# Designing a minibinder against TsaE

The target is the tRNA threonylcarbamoyladenosine biosynthesis protein TsaE, from Pseudomonadota.

Target sequence: MFKLKLKNESRTLLLGSAVGSIIKNHDFKNFEIHLNGNLGAGKTTLVRGVLQSLNWTDVVTSPSYTLCEEYEIDRKLLLHVDLYRINSLEDVEVLNLDRKTDMQKVIFIEWPENLQTDRDVDVIINLDHDHMARHASIKCKDIEIESSIKAYYETN

Starting binder sequence: GEAEVEALIQRLVRANLEQLRAVNRRIEENPTPEDKAYQRALRQHLAQVYAVAEQPDRSESELDGLLASHLAGVSERDRRRFEAALARQ

Computed backbone of the complex, before any changes:
């Protein structure tokens, strides 16, 4: 686990780009990221940074009302999920997150505490906002991925 | 009144979620353009209902308008599916 001070939105977008570099350069079938933090902590901004790093050029909107926004980019299916309004297993199943696809699947989950089952998570990012700045903590299941994210962020 | 507005919101949300569960299963088994279009319509309608639910001046007539627009935008088969789901709520 490592921690970052995010001085402005540009730094949150850069953290997104660091995660995007993992997505771009690694060969996995599924990659799941959990985003913890309150409203305004920068969760959607981080996902926009990921998508921008993958050459997405259209608008990126929060899935707070739609529950899930889907993006297809270069044989990858990115699911951006917000569980804030979800409070049952039946309702989580509506999103069909584990559906089969021939694409590499990337899942970002905002409000993951509302998941009703355990999931195999690859990256946990906690975002908070105190006083004057935002902070992030990043924990990865794979320490080499964690080191790569840190190195990318520190060199860009 | 407010109680009627809240009840309508809850019925619309539950109907959309029921139909999303059903269409997701059909798409997983055999994806078709018709079912993918219904899935998109359901997600859009649900988002509109949630947006209205968060407004301080939310009204039954606005929700009725959203429902009418949703039903007009889907096939006759899917309209009947949604109406049946709504009646079950």
């Amino acid at each position: 686990m490592f921690k970052l001070k995010l001085k402005n939105e540009s730094r949150t977008l850069l953290l997104g780009s660091a995660v995007g570099s993992i997505i771009k350069n690694h060969d996995f079938k599924n990659f799941e990221i959990h985003l913890n933090g309150n409203l305004g902590a920068g969760k959607t901004t981080l996902v926009r940074g990921v998508l921008q790093s993958l050459n997405w050029t259209d608008v990126v909107t929060s899935p707070s009302y739609t529950l899930c926004e889907e993006y297809e980019i270069d044989r990858k299916l990115l699911l951006h999920v917000d569980l804030y309004r979800i409070n049952s297993l039946e309702d989580v199943e509506v999103l069909n997150l584990d559906r089969k696809t021939d694409m590499q699947k990337v899942i970002f989950i905002e409000w993951p505490e509302n998941l009703q089952t355990d999931r195999d998570v690859d990256v946990i990012i906690n975002l908070d906002h105190d006083h004057m700045a935002r902070h992030a903590s990043i924990k990865c299941k794979d320490i080499e991925i964690e080191s790569s994210i840190k190195a990318y962020y520190e060199t860009n | 009144g407010e109680a009627e507005v809240e009840a309508l919101i809850q019925r619309l949300v539950r109907a959309n979620l029921e139909q999303l569960r059903a269409v997701n299963r059909r798409i997983e088994e055999n994806p078709t353009p018709e079912d993918k279009a219904y899935q998109r319509a359901l997600r859009q309608h649900l988002a509109q209902v949630y947006a209205v639910a968060e407004q301080p001046d939310r009204s039954e007539s606005e929700l009725d308008g959203l429902l009418a627009s949703h039903l007009a935008g889907v096939s006759e088969r899917d309209r009947r599916r949604f109406e049946a789901a709504l009646a079950r709520q």

All structures and binding effects here are computed predictions that only experiments could confirm.

## 1. Tyr50 to Gln

What happens when Tyr50, in the binder's second helix, becomes Gln?

Prediction: The mutation is expected to hurt, so Tyr stays. Its ring rests against target Arg85, whereas the mutant cannot be placed reliably on TsaE. The smaller, polar Gln may offer too little nonpolar surface.

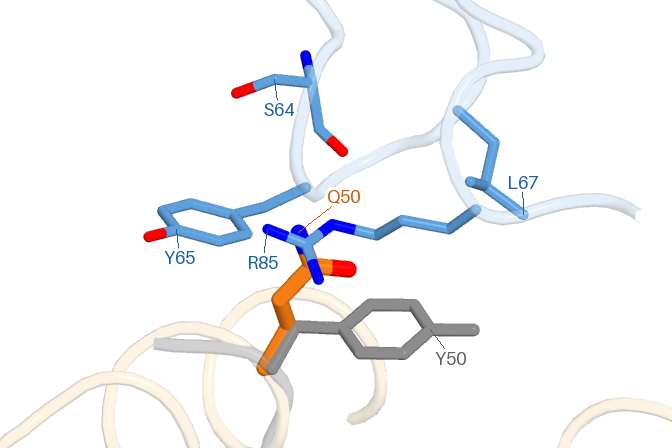
Tyr50 (gray) to Gln (orange), overlaid on the parent pose, with target Tyr65, Leu67 and Arg85 (blue). In every panel, a dashed line is a polar contact in that particular model; the text follows the consensus of the predictions, so the two can differ.

## 2. Arg43 to Gly

Can Gly replace Arg43 in the same helix?

Prediction: This is expected to hurt, and Arg remains. Arg43 forms a salt bridge with target Glu70, though it lies near the like-charged target Arg99. Gly leaves the binding position uncertain, perhaps because it removes the side chain and loosens the helix.

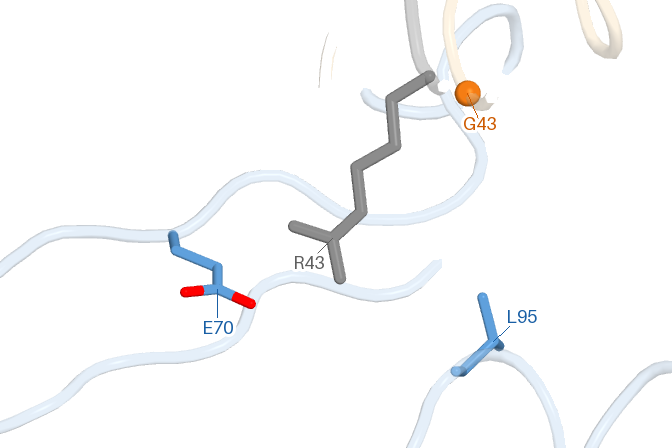
Arg43 to Gly, with target Glu70 and Leu95.

## 3. Arg21 to Ala

What does trimming Arg21 to Ala do in helix 1?

Prediction: Little change is expected, and the parent sequence stands. Ala still touches target Val94 but gives up the packing and salt bridge with target Glu90. Binder Glu28 gains contacts with target Asn96, Arg99 and Lys100, which may compensate.

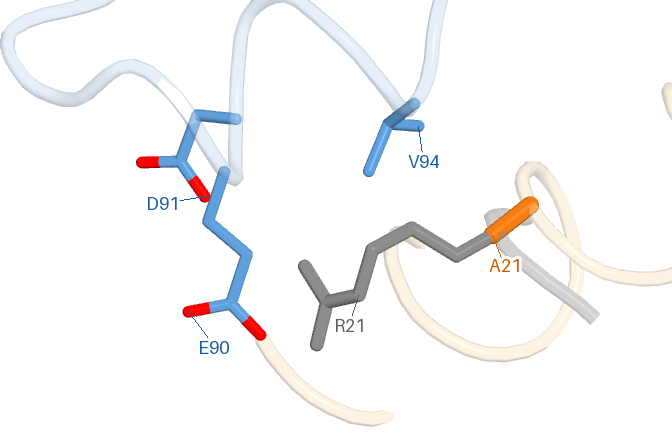
Arg21 to Ala, with target Glu90, Asp91 and Val94.

## 4. Tyr50 to Lys

How does Lys fare in place of Tyr50?

Prediction: Lys is expected to hurt and is not kept. No dependable complex emerges. A plausible cause is the positive charge placed where Tyr lay against target Arg85, itself positive.

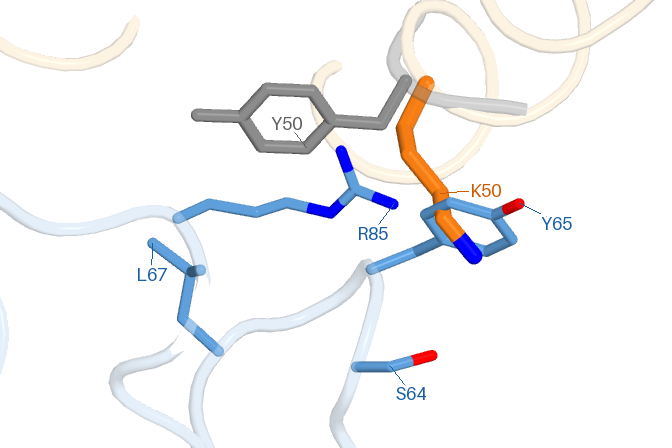
Tyr50 to Lys, overlaid on the parent pose, with target Tyr65, Leu67 and Arg85.

## 5. Arg43 to Asn

Does neutral Asn suit the place of Arg43?

Prediction: Arg stays, since the swap is expected to hurt. The mutant's placement is uncertain. Asn avoids repulsion from target Arg99, but is probably too short to offer anything in exchange for the salt bridge to target Glu70.

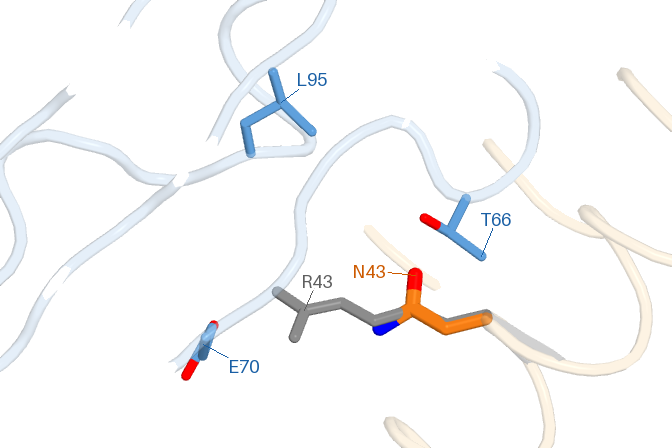
Arg43 to Asn, overlaid on the parent pose, with target Thr66, Glu70 and Leu95.

## 6. Arg43 to Phe

What if Arg43 becomes an aromatic Phe?

Prediction: This is expected to help greatly, and the mutant becomes the parent sequence. Phe trades the salt bridge to target Glu70 for packing against target Leu67, Val94 and Leu95, while binder Ala47 loses touch with target Thr66. Covering this hydrophobic patch, with no charge beside target Arg99, probably outweighs the losses.

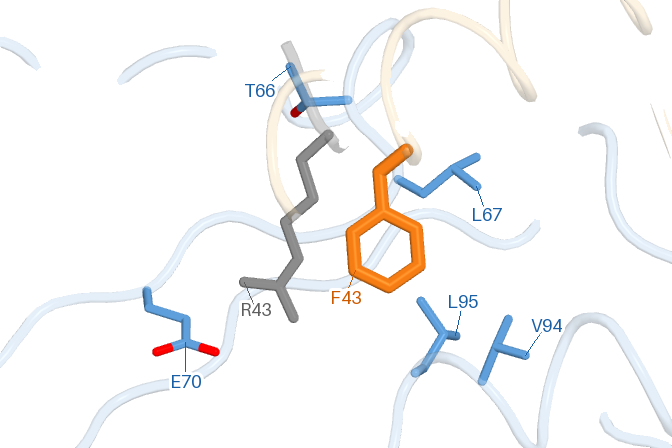
Arg43 to Phe, with target Leu67, Glu70, Val94 and Leu95.

## 7. Asn24 to Gln

Can Asn24, in helix 1, be lengthened to Gln?

Prediction: The extra length is expected to hurt badly, so Asn is retained. Asn24 hydrogen-bonds to the backbone of target Val94, and the mutant has no trustworthy binding position. A backbone partner has little freedom to adjust, so an added methylene may misplace the amide.

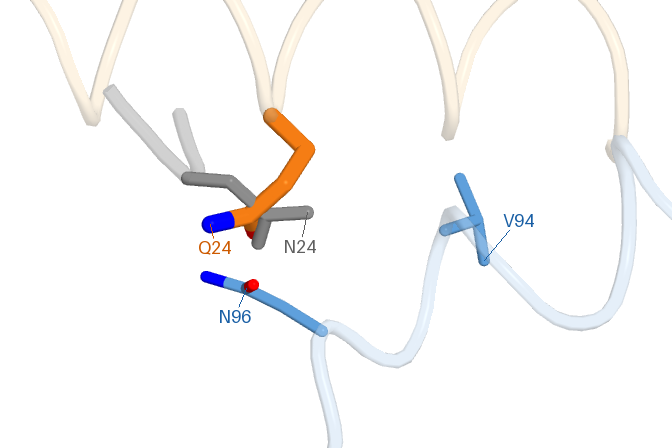
Asn24 to Gln, with target Val94 and Asn96.

## 8. Phe43 to Tyr

What follows from adding a hydroxyl to Phe43, making Tyr?

Prediction: Tyr is expected to hurt severely, and Phe stays. Phe sits against target Leu67, Val94 and Leu95, while the mutant cannot be confidently positioned. The hydroxyl may crowd this patch or be buried without a hydrogen-bond partner.

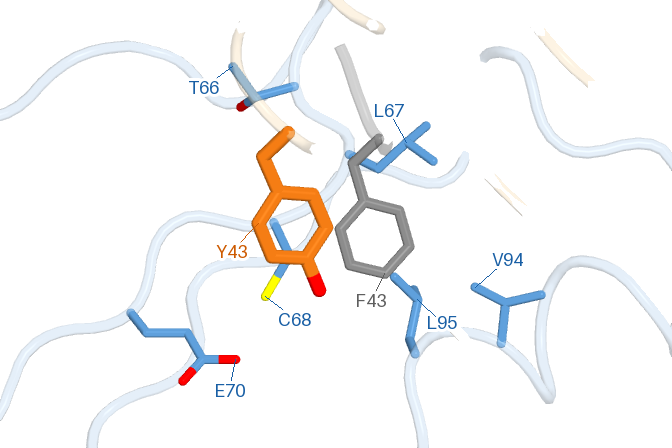
Phe43 to Tyr, with target Leu67, Cys68, Val94 and Leu95.

## 9. Leu46 to Glu

How does the binder respond when Leu46, in helix 2, becomes Glu?

Prediction: The mutation is expected to hurt greatly and is dropped. Leu46 makes a hydrophobic contact with target Leu67, and with Glu no reliable arrangement appears. Stripping water from a carboxylate at this nonpolar spot is probably costly.

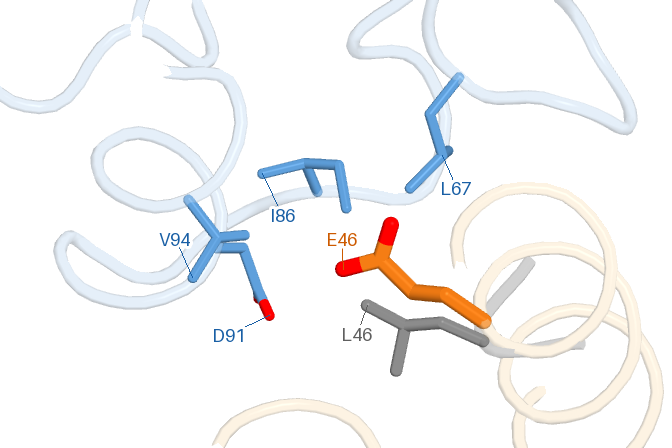
Leu46 to Glu, overlaid on the parent pose, with target Leu67, Asp91 and Val94.

## 10. Val13 to Lys

Does changing Val13 to Lys in helix 1 matter?

Prediction: Lys is expected to help and joins the parent sequence. Val has no consistent contact with TsaE, and Lys only grazes target Asn87, Ser88 and Asp91. Attraction to that acidic Asp may contribute, but such faint contacts do not settle the reason.

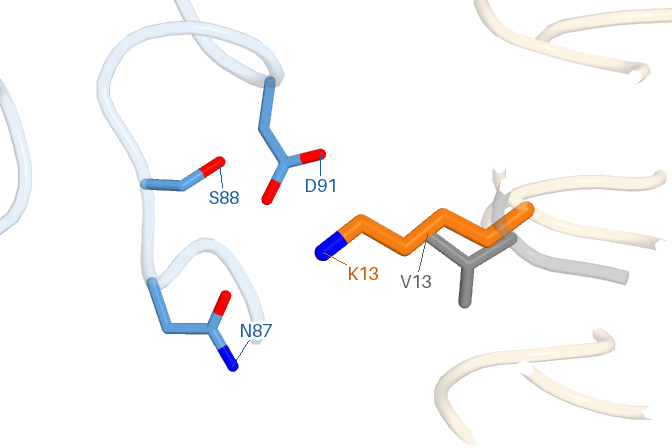
Val13 to Lys, with target Asn87, Ser88 and Asp91.

## 11. Arg40 to Gly

What is the effect of turning Arg40, in helix 2, into Gly?

Prediction: It is expected to hurt, so Arg remains. The salt bridge to target Glu69 disappears, and Gly makes no lasting contact in its place. Both the lost charge pair and a more flexible helix could be responsible.

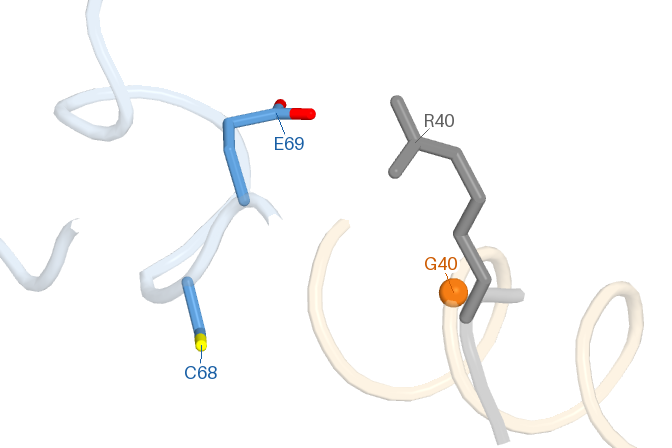
Arg40 to Gly, with target Cys68 and Glu69.

## 12. Phe43 to Ile

Can Ile stand in for Phe43?

Prediction: Phe stays, as Ile is expected to hurt substantially. In the current parent, Phe contacts target Val94 and Leu95, while Ile keeps only Leu95. Being hydrophobic seems insufficient, and the shorter, branched side chain may lack reach.

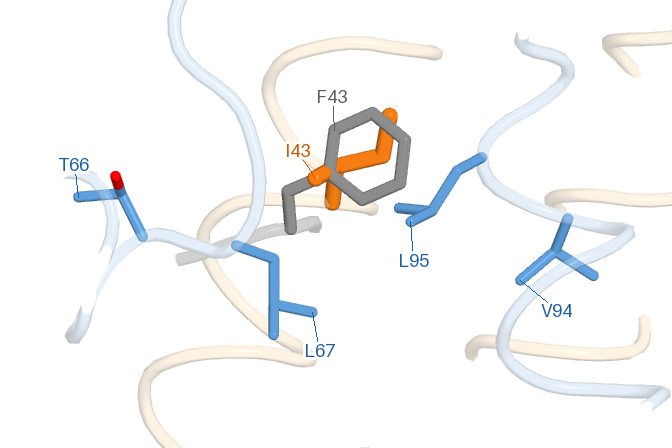
Phe43 to Ile, with target Leu67, Val94 and Leu95.

## 13. Tyr50 to Leu

What happens if Tyr50 becomes an aliphatic Leu?

Prediction: The change is expected to help and is carried forward. In this parent, Tyr lies against target Arg85 and Asp91 and hydrogen-bonds to the latter. Leu retains only the Arg85 contact, while binder Phe43 gains target Cys68. A compact nonpolar residue may let the helix sit better.

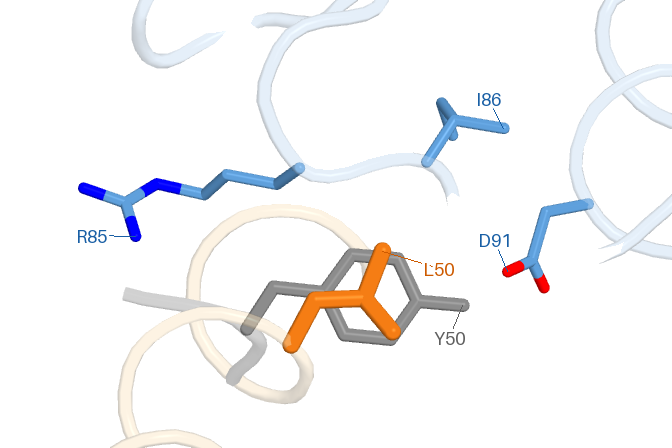
Tyr50 to Leu, with target Arg85, Ile86 and Asp91.

## 14. Leu50 to Phe

How does Phe compare with the new Leu50?

Prediction: Phe is expected to hurt, leaving Leu in place. The ring reaches target Tyr65 and Leu67 as well as Arg85, but the binder shifts. Among other rearrangements, binder Asn24 loses target Asn96 and binder Phe43 loses target Cys68. The added bulk may disturb the fit elsewhere.

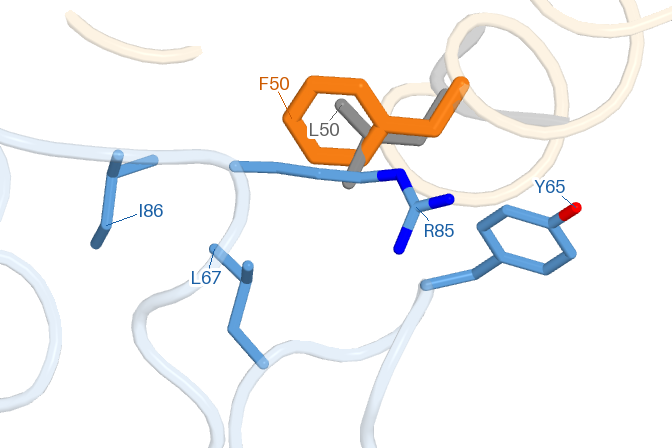
Leu50 to Phe, the parent binder overlaid on the new pose, with target Tyr65, Leu67 and Arg85.

## 15. Leu46 to Phe

What does enlarging Leu46 to Phe do?

Prediction: It is expected to hurt sharply and is not adopted. Phe keeps target Leu67 and adds Asp91 and Val94. However, binder Asn24 loses its hydrogen bond to the Val94 backbone, binder Gln44 leaves target Thr66, and binder Arg21 switches from target Glu90 to Glu93. The ring may wedge neighboring contacts out of alignment.

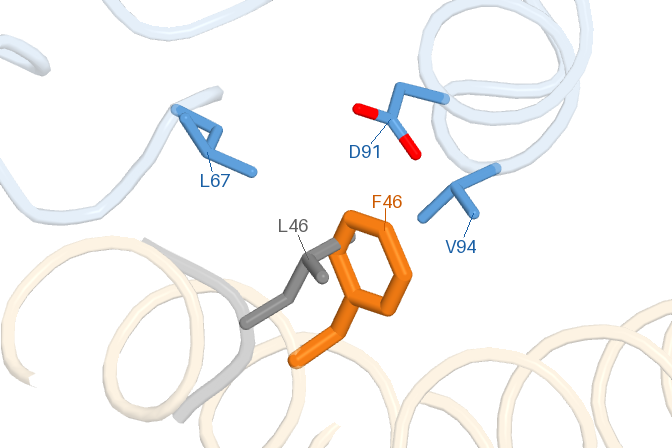
Leu46 to Phe, with target Leu67, Asp91 and Val94.

## 16. Phe43 to Asn

Could Asn take over from Phe43?

Prediction: This mutation is expected to hurt a great deal, so Phe remains. The ring rests on target Cys68 and Leu95, whereas Asn merely brushes target Thr66, Leu67 and Leu95. A short polar group probably leaves the patch poorly covered.

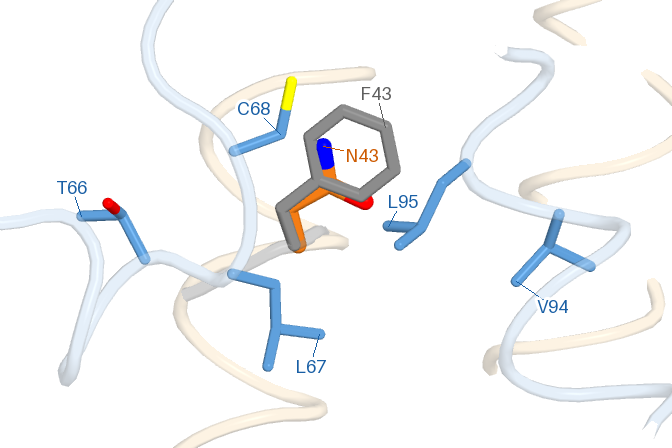
Phe43 to Asn, with target Thr66, Leu67, Cys68 and Leu95.

## 17. Phe43 to Arg

What if Phe43 returns to Arg, now alongside Lys13 and Leu50?

Prediction: The reversal is expected to be roughly neutral, and Phe is kept. Like Phe, Arg contacts target Cys68 and Leu95. It also forms a salt bridge with target Glu70 and a hydrogen bond to the Leu95 backbone, though target Arg99 is still close. Binder Glu28 gains a hydrogen bond to target Asn96.

Arg now packs as it did not in the starting design, which may explain why Phe's earlier advantage disappears. A residue's value can depend on the surrounding sequence.

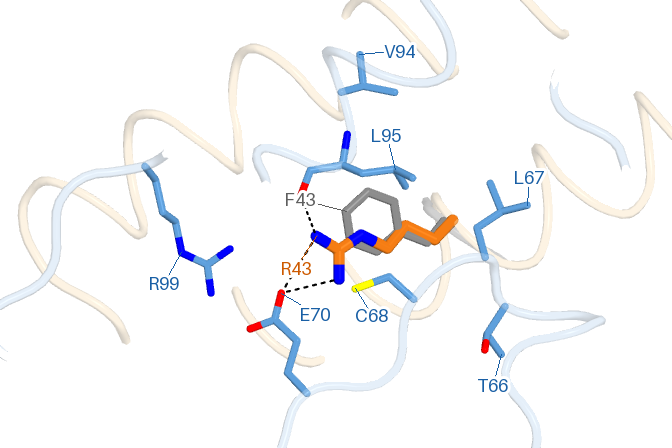
Phe43 to Arg, with target Cys68, Glu70, Leu95 and Arg99.

## 18. Leu17 to Tyr

How does Tyr do in place of Leu17 in helix 1?

Prediction: Tyr is expected to help and enters the parent sequence. It preserves Leu's packing against target Glu90 and Val94 and adds a hydrogen bond to target Asp91. Combining a ring with a polar tip probably suits this partly hydrophobic, partly acidic surface.

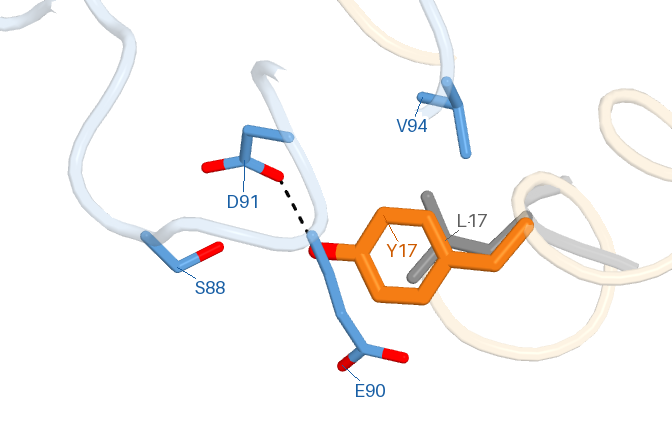
Leu17 to Tyr, with target Glu90, Asp91 and Val94.

## What TsaE wants from a binder

The best design carries Val13 to Lys, Leu17 to Tyr, Arg43 to Phe and Tyr50 to Leu. It is predicted to bind far better than the starting design, with a confidently modelled interface.

Final binder sequence: GEAEVEALIQRLKRANYEQLRAVNRRIEENPTPEDKAYQRALFQHLAQVLAVAEQPDRSESELDGLLASHLAGVSERDRRRFEAALARQ

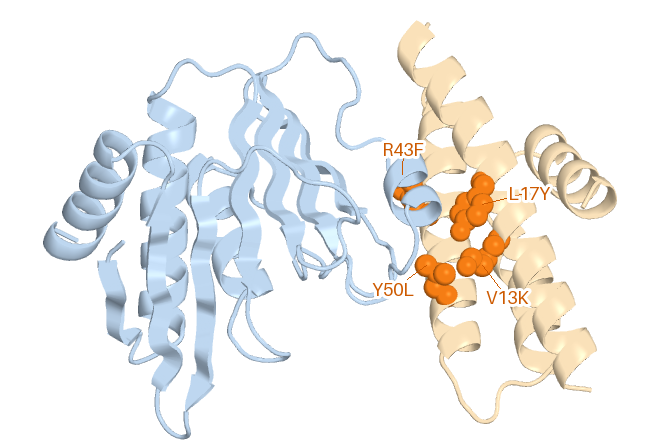
The final complex, with the target pale blue, the binder pale orange and the mutated side chains as orange spheres.

On binder helix 2, the predictions favor carefully sized packing residues: Leu46 against target Leu67, Leu50 against target Arg85 and Asp91, and a side chain at 43 that reaches target Cys68 and Leu95. Phe serves there, and Arg matches it in the context of Lys13 and Leu50. Binder Arg40 is worth keeping for its salt bridge to target Glu69. Binder Lys36 and Glu54 also pair with target Glu70 and Arg85, respectively, but remain untested.

On helix 1, the predictions favor Asn24 for its hydrogen bond to the target Val94 backbone, Tyr17 for packing and bonding to target Asp91, and Lys13 nearby. The charge of binder Arg21 appears dispensable in the starting design.

The predictions argue against Gly, Asn, Ile or Tyr at binder position 43, Glu or Phe at 46, Gln, Lys or Phe at 50, Gln at 24 and Gly at 40. Larger side chains that add local contacts are disfavored when they disrupt the fit elsewhere.